Interviewer: The target is a tetratricopeptide repeat protein from Bacteroidota: MKDELNGSLVMVIDRQNPGAAARIGLMGEINIDQNSAHVSFGDLHREIVDANDIRVLKDRSSLYRDLLSKTADIDLGDFKTLFKINMLQDRGDPASILEAYHLLQNNPSAINSATDILSDFQRATQPLHPEALKVFSR

The starting design is a 92-residue minibinder: SKEEEFKEFVKHFSQILINYLDENKDSEDLKLTDEQIEKIKNFFKRILEIADMPLDELIKEIDKYFEEEADDFGEFKDKIKALFDKMKKIFQ

This is the structural model for those sequences.
Amino acid sequence: MKDELNGSLVMVIDRQNPGAAARIGLMGEINIDQNSAHVSFGDLHREIVDANDIRVLKDRSSLYRDLLSKTADIDLGDFKTLFKINMLQDRGDPASILEAYHLLQNNPSAINSATDILSDFQRATQPLHPEALKVFSR
Amino acid sequence: SKEEEFKEFVKHFSQILINYLDENKDSEDLKLTDEQIEKIKNFFKRILEIADMPLDELIKEIDKYFEEEADDFGEFKDKIKALFDKMKKIFQ
Repeated sequence: MKDELNGSLVMVIDRQNPGAAARIGLMGEINIDQNSAHVSFGDLHREIVDANDIRVLKDRSSLYRDLLSKTADIDLGDFKTLFKINMLQDRGDPASILEAYHLLQNNPSAINSATDILSDFQRATQPLHPEALKVFSR
Repeated sequence: SKEEEFKEFVKHFSQILINYLDENKDSEDLKLTDEQIEKIKNFFKRILEIADMPLDELIKEIDKYFEEEADDFGEFKDKIKALFDKMKKIFQ
């Protein structure tokens, strides 16, 4: 569970500075007690980031089910973005996942539909249900 | 191009739905009979076979085949129709 998220690409959105651009980084150690995780942005070893500011792409099967079940309710621009993200998740390589986060940087309205907040997973996974592990691991 | 994007979306959706149905064929939540599942899979397999047709011809063939087969899709009929309608809007 924690080990499956270590090394994952994530999006960091600073809730205290909503005008700041969302950042993409590599998540390392998760600290449940502090509701935080280490995130590397390439020019720093690590920052400790509040888990409420960390977003992880939804599992590709969960996103696919949302696209199929909620087709009529999703804005056209968001639908196109989410569908492209789902195609990139199917490829699964790091460059494709990075591109998926770049699509969200360029269409912020799709972020809530494409991602889960890490803090919600930490609370939901104590104790962890086996199906939740599969969703995270893709 | 929009044509290539539409074709990519159609191929992706078709393959993922086929895989989803195979992985979930025994799930009570799916609410499809084995016959309905096979009909839906065959519909999308045919779309994969023709996915490289020119866009206008591809859309016409999808619509024709959907009209012919969709009454056999159970609860998935409306979901599949909504998806194709949205894809057409995106790429028109």

Where do they meet?

Designer: Binder helices 1 and 4 lie against a mostly helical site. There the target offers hydrophobic surface from Tyr64, Leu68, Leu76, Phe79, Phe83 and Met87, along with positive charge from Lys80 and Lys84. All structures here, and all verdicts on whether an edit helps, harms or preserves binding, are computed rather than measured.

Interviewer: What does Phe9Ile do in binder helix 1?

Designer: This mutant ranks far lower, so the starting sequence remains the working design. Phe9 rests against target Lys80, Phe83, Lys84 and Met87. The smaller, branched isoleucine may fit that surface poorly, but the mutant cannot be placed reliably, so its contacts are unknown.

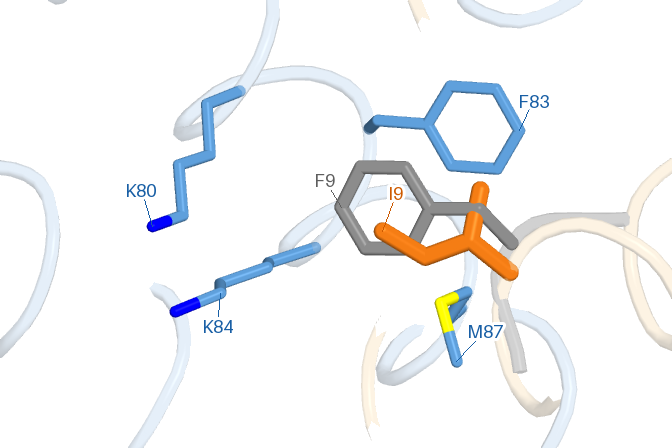
Phe9Ile, with the old side chain gray, the new one orange, and target Lys80, Phe83, Lys84 and Met87 blue. Here and below, any dashes link polar atoms that lie close in one sampled model; the text counts only contacts that most of the models share.

Interviewer: And Met87Leu, in helix 4?

Designer: Predicted binding is essentially unchanged, and methionine stays. It has no consistent target partner at this stage, and leucine only grazes target Phe79.

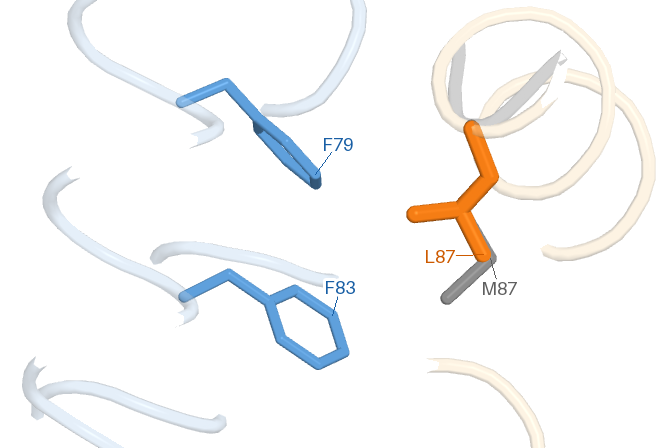
Met87Leu beside target Phe79 and Phe83.

Interviewer: What about Ile90Leu, further along that helix?

Designer: It is a better predicted binder and becomes the working design. Isoleucine touches target Leu76, Phe79 and Lys80, while leucine here keeps only Leu76 and Lys80. The contacts don't explain the gain, though leucine's greater preference for helices may contribute.

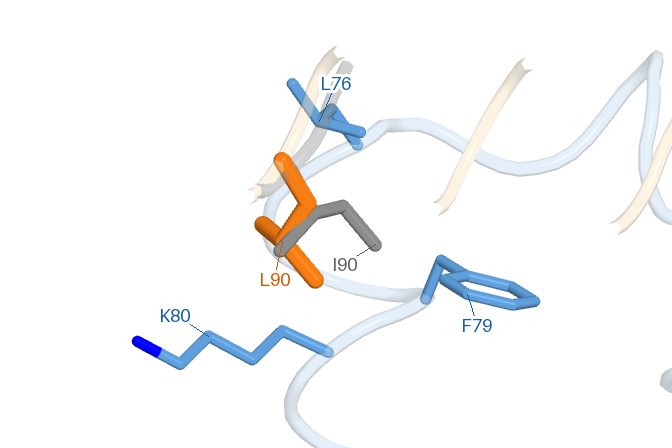
Ile90Leu with target Leu76, Phe79 and Lys80.

Interviewer: How does Lys86Val fare, also in helix 4?

Designer: It is predicted to destabilize the complex severely and is dropped. Lys86 hydrogen-bonds to the target backbone at Thr71 and the loop residue Ile74, while lying against Thr71, Leu76 and Phe79. Valine, short and nonpolar, loses those bonds and the Leu76 contact, which probably explains the fall.

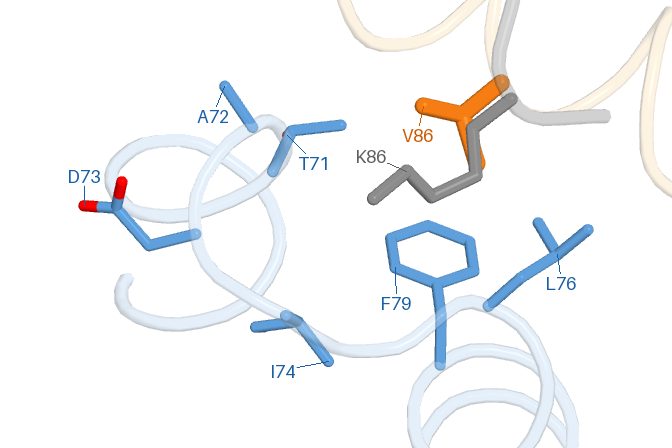
Lys86Val with target Thr71, Ile74, Leu76 and Phe79.

Interviewer: What happens with Glu5Arg, early in helix 1?

Designer: The mutant ranks lower, so glutamate stays. Its salt bridges to target Lys80 and Lys84 give way to a positive charge near Lys84. Repulsion plausibly outweighs the gains elsewhere, where binder Glu8 meets target Met87 and binder Tyr20 hydrogen-bonds to target Arg65.

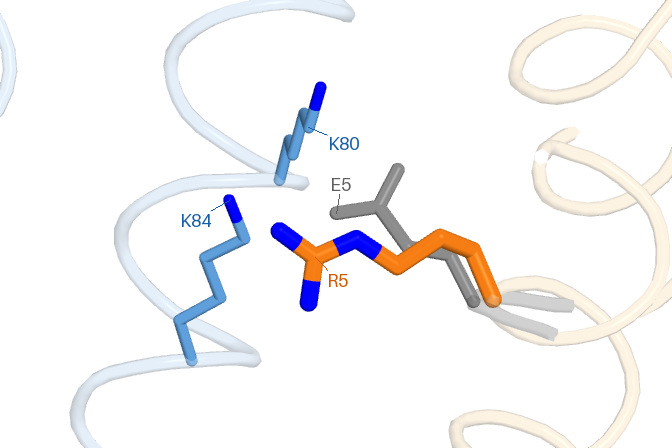
Glu5Arg beside target Lys80 and Lys84.

Interviewer: And Ile16Ser, in the same helix?

Designer: That edit is predicted to stabilize the complex and joins Ile90Leu in the working design. Both side chains touch target Tyr64, but the smaller serine may let its neighbors settle differently. Binder His12 now rests against target Asn86, and binder Phe13 gains a backbone hydrogen bond with Tyr64. Target Leu68 exchanges its contact with Phe13 for one with binder Tyr20.

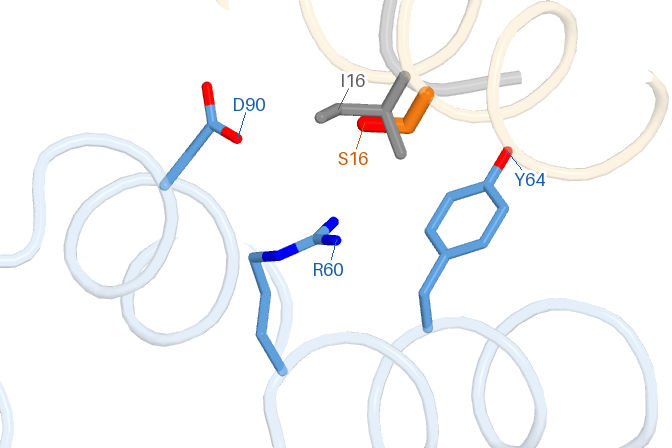
Ile16Ser with target Arg60, Tyr64 and Asp90.

Interviewer: What does Lys86Glu do?

Designer: It gives a poorer predicted binder, and lysine is retained. Glutamate still lies against target Thr71, Leu76 and Phe79, but cannot donate hydrogen bonds to backbone carbonyls. Together with the valine mutant, this suggests that lysine's amino group supplies something packing alone cannot.

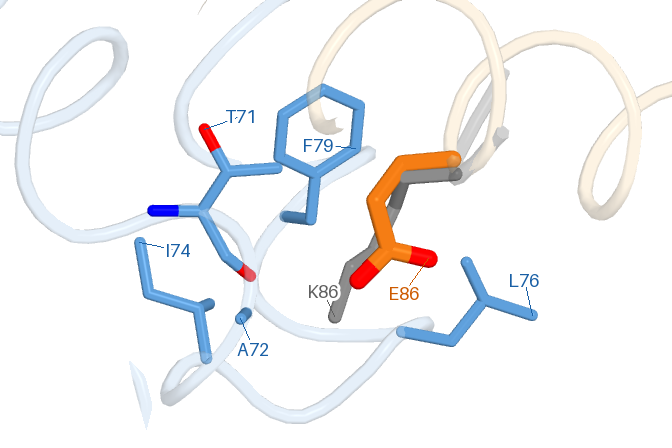
Lys86Glu with target Thr71, Ile74, Leu76 and Phe79.

Interviewer: How about Phe13Val, midway along helix 1?

Designer: It ranks lower and is set aside. Valine keeps the backbone hydrogen bond with target Tyr64 and the contact with target Phe83, but no longer nestles against Tyr64. Binder Tyr20 and Leu83 also lose target Leu68, although Leu83 gains target Phe83. The large ring seems to support packing across this patch.

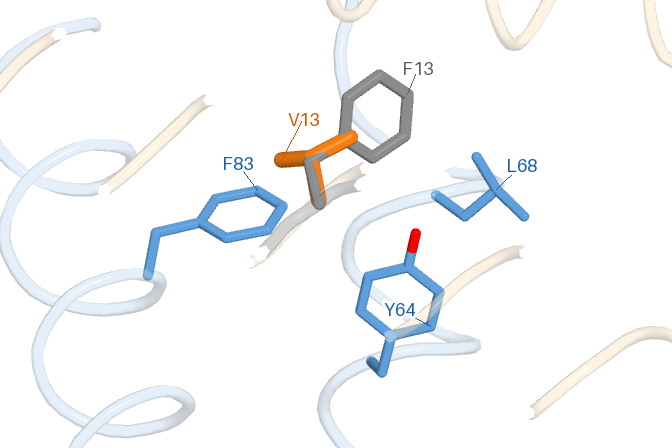
Phe13Val with target Tyr64, Leu68 and Phe83.

Interviewer: What comes of Phe9Met?

Designer: The ranking holds about level, so phenylalanine stays. Of the ring's target partners, methionine keeps only Phe83, and binder Glu5 loses its salt bridge to target Lys80. A new contact between binder Met87 and target Phe83 may compensate.

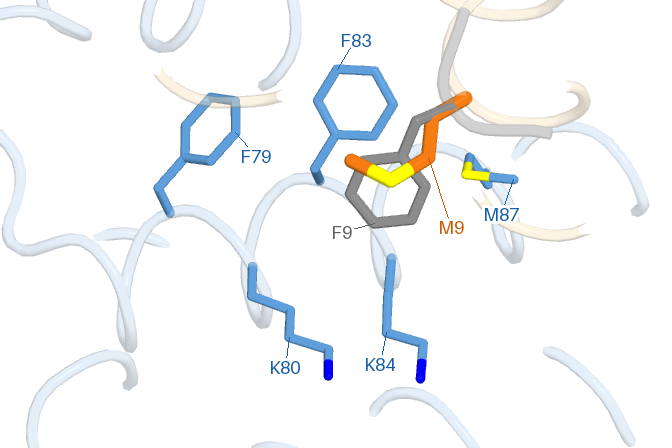
Phe9Met with target Lys80, Phe83, Lys84 and Met87.

Interviewer: And Met87Arg, back in binder helix 4?

Designer: This is a far poorer predicted binder and is discarded. By now the methionine rests on target Phe79, whereas arginine finds no lasting partner. Binder Glu5 loses its bridge to target Lys84, and binder Phe9 trades target Lys84 and Met87 for Phe79. A charge beside this hydrophobic surface may unsettle the wider interface.

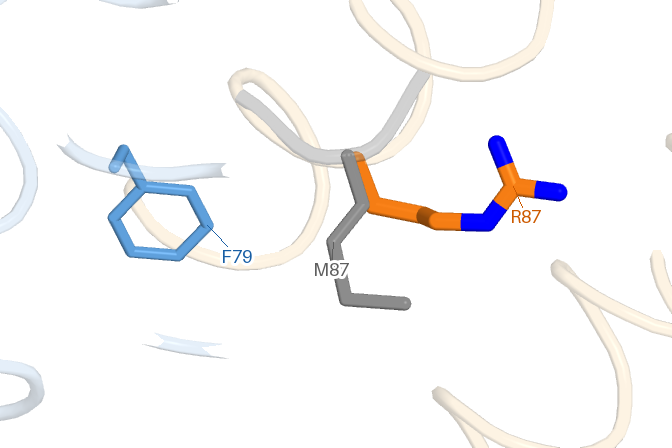
Met87Arg beside target Phe79.

Interviewer: What about Glu8Met, in helix 1?

Designer: It makes no clear difference to predicted binding and is not kept. Glutamate only brushes target Met87, and methionine makes fuller contact, but extra packing there apparently adds little.

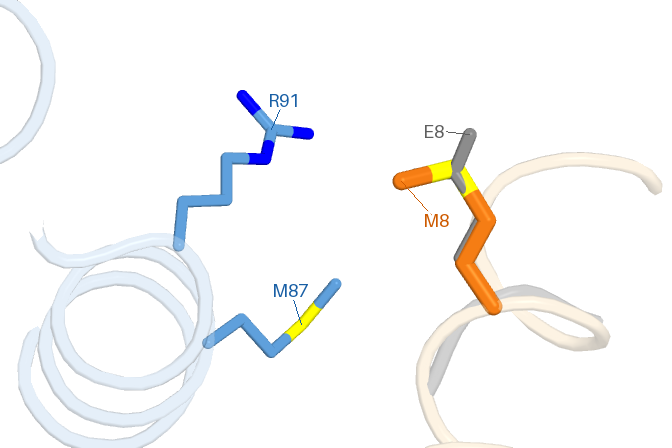
Glu8Met beside target Met87 and Arg91.

Interviewer: How does Leu83Ile do, in helix 4?

Designer: It ranks higher and enters the working design. Both isomers touch target Leu68, Thr71 and Phe79, while neighboring binder Ala82 gains contact with target Ala72. The different branching may seat the helix more snugly.

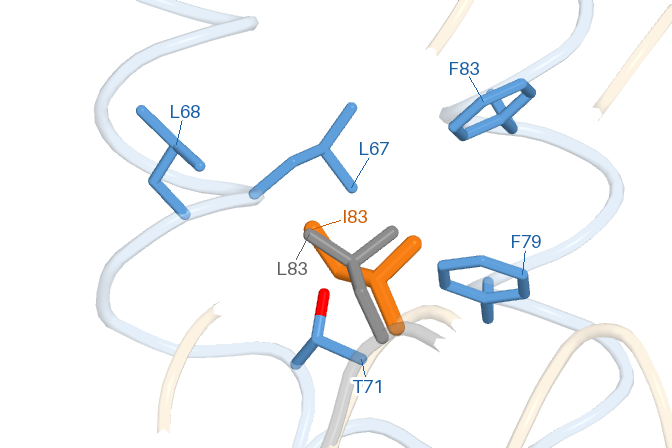
Leu83Ile with target Leu68, Thr71 and Phe79.

Interviewer: And Leu90Gln?

Designer: It is predicted to destabilize the complex, so leucine stays. In the working design, Leu90 now reaches target Phe79 as well as Leu76 and Lys80. Glutamine loses Phe79, and binder Lys86 loses target Leu76, though binder Phe9 gains Lys80. A polar amide probably suits this greasy patch less well.

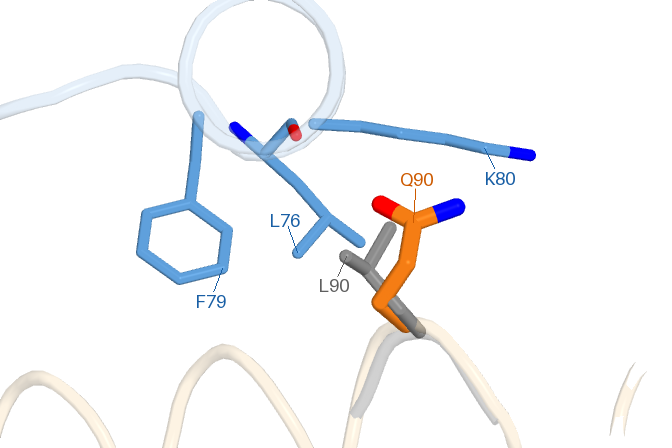
Leu90Gln with target Leu76, Phe79 and Lys80.

Interviewer: What does Ala82Asn do, in helix 4?

Designer: The mutant ranks about the same, and alanine remains. Either residue sits against target Thr71 and Ala72, so there seems to be room for the amide but no reward for it.

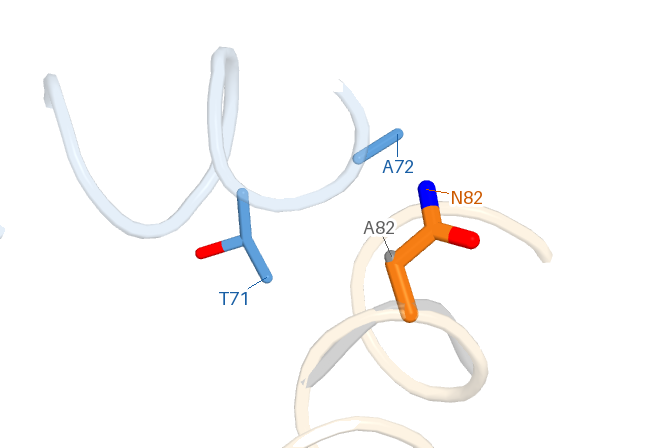
Ala82Asn beside target Thr71 and Ala72.

Interviewer: What about Glu5Leu?

Designer: It is a comparable predicted binder and is not adopted. Leucine gives up the salt bridges to target Lys80 and Lys84 and merely skims Lys80. Those bridges therefore look dispensable, and arginine's earlier penalty more likely comes from its positive charge.

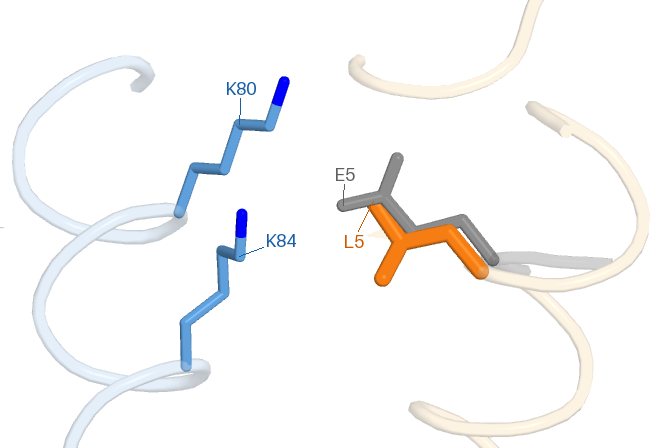
Glu5Leu beside target Lys80 and Lys84.

Interviewer: And Tyr20Phe, in helix 1?

Designer: Predicted stability hardly moves, so tyrosine stays. Phenylalanine preserves the contacts with target Tyr64 and Leu68 and adds Arg65, suggesting that the hydroxyl contributes little.

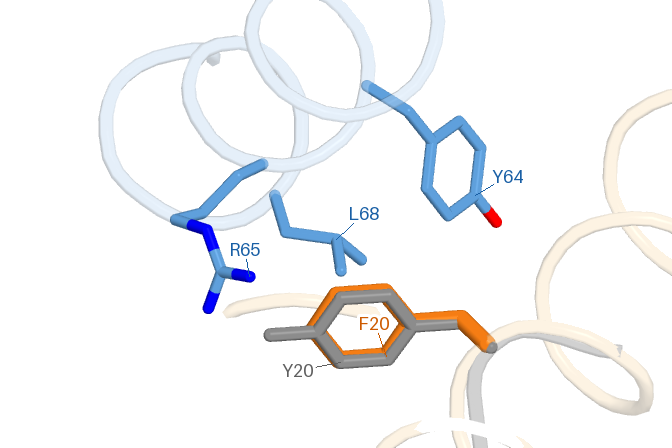
Tyr20Phe with target Tyr64, Arg65 and Leu68.

Interviewer: How does Leu90Trp fare?

Designer: It ranks lower, and leucine is kept. Tryptophan retains target Phe79 and Lys80 but exchanges Leu76 for Lys84, while binder Glu5 loses its bridge to Lys80. The ring may be too bulky to sit where leucine does.

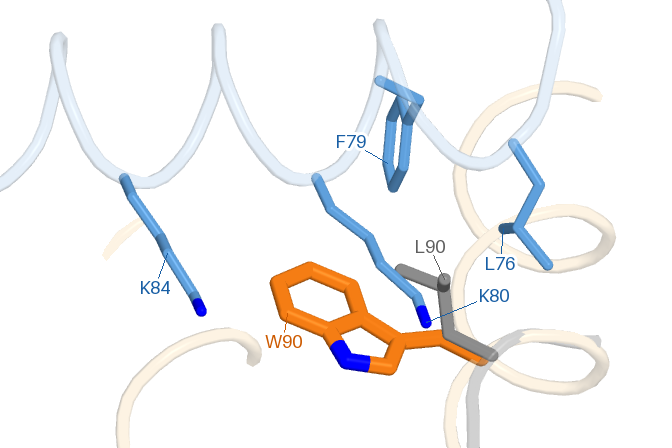
Leu90Trp with target Leu76, Phe79, Lys80 and Lys84.

Interviewer: What does Phe9Ile do in the current working design?

Designer: It yields a poorer predicted binder and is left out. Phe9 here touches target Phe83, Lys84 and Met87. Isoleucine keeps only Phe83, and binder Ala82 loses target Thr71. Methionine also keeps only Phe83 without a penalty, so isoleucine's stiffer, branched shape may be the problem.

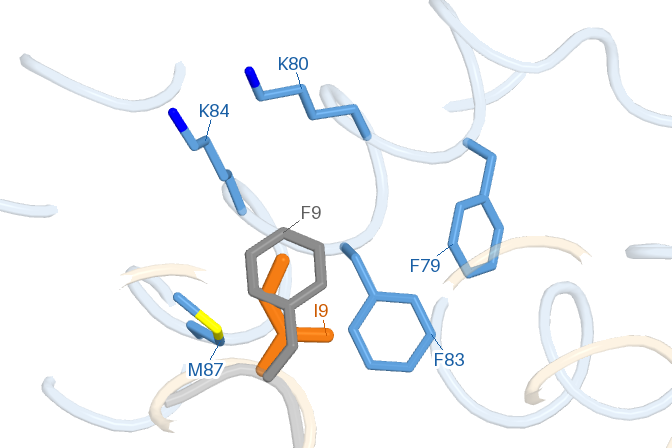
Phe9Ile with target Phe79, Lys80, Phe83, Lys84 and Met87.

Interviewer: Which design ranks highest overall?

Designer: Ile16Ser + Leu83Ile + Ile90Leu, a far better predicted binder than the start, with a confidently modelled interface: SKEEEFKEFVKHFSQSLINYLDENKDSEDLKLTDEQIEKIKNFFKRILEIADMPLDELIKEIDKYFEEEADDFGEFKDKIKAIFDKMKKLFQ

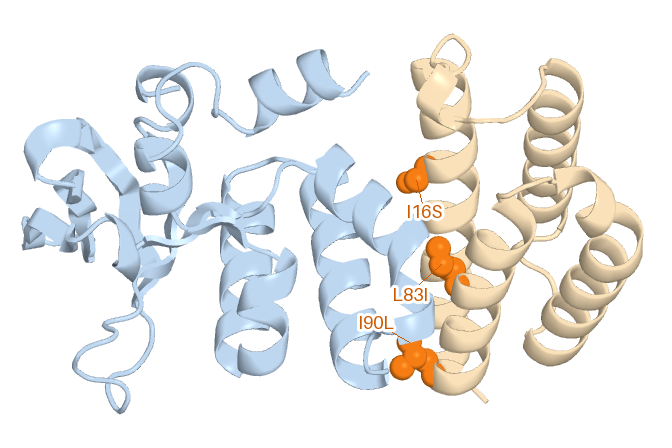
The final complex, with the target pale blue, the binder pale orange, and the side chains from Ile16Ser + Leu83Ile + Ile90Leu as orange spheres.

Interviewer: What does this target want from a binder?

Designer: In binder helix 4, the predictions favor Lys86 for hydrogen bonds to the target backbone at Thr71, Ala72 and Ile74. Around it they favor medium-sized hydrophobic side chains facing target Phe79: isoleucine at 83, leucine at 90, and methionine or perhaps leucine at 87.

In helix 1, they favor Phe13 against target Tyr64 and Phe83, phenylalanine or methionine at 9, and the small serine over isoleucine at 16. Binder His12 hydrogen-bonds to target Asn86 and Asp90, though no mutant tests its importance. The binder tolerates leucine at 5, methionine at 8, phenylalanine at 20 and asparagine at 82.

The predictions argue against arginine at 5 or 87, isoleucine at 9, valine at 13, losing the amino group at 86, and a polar or oversized side chain at 90.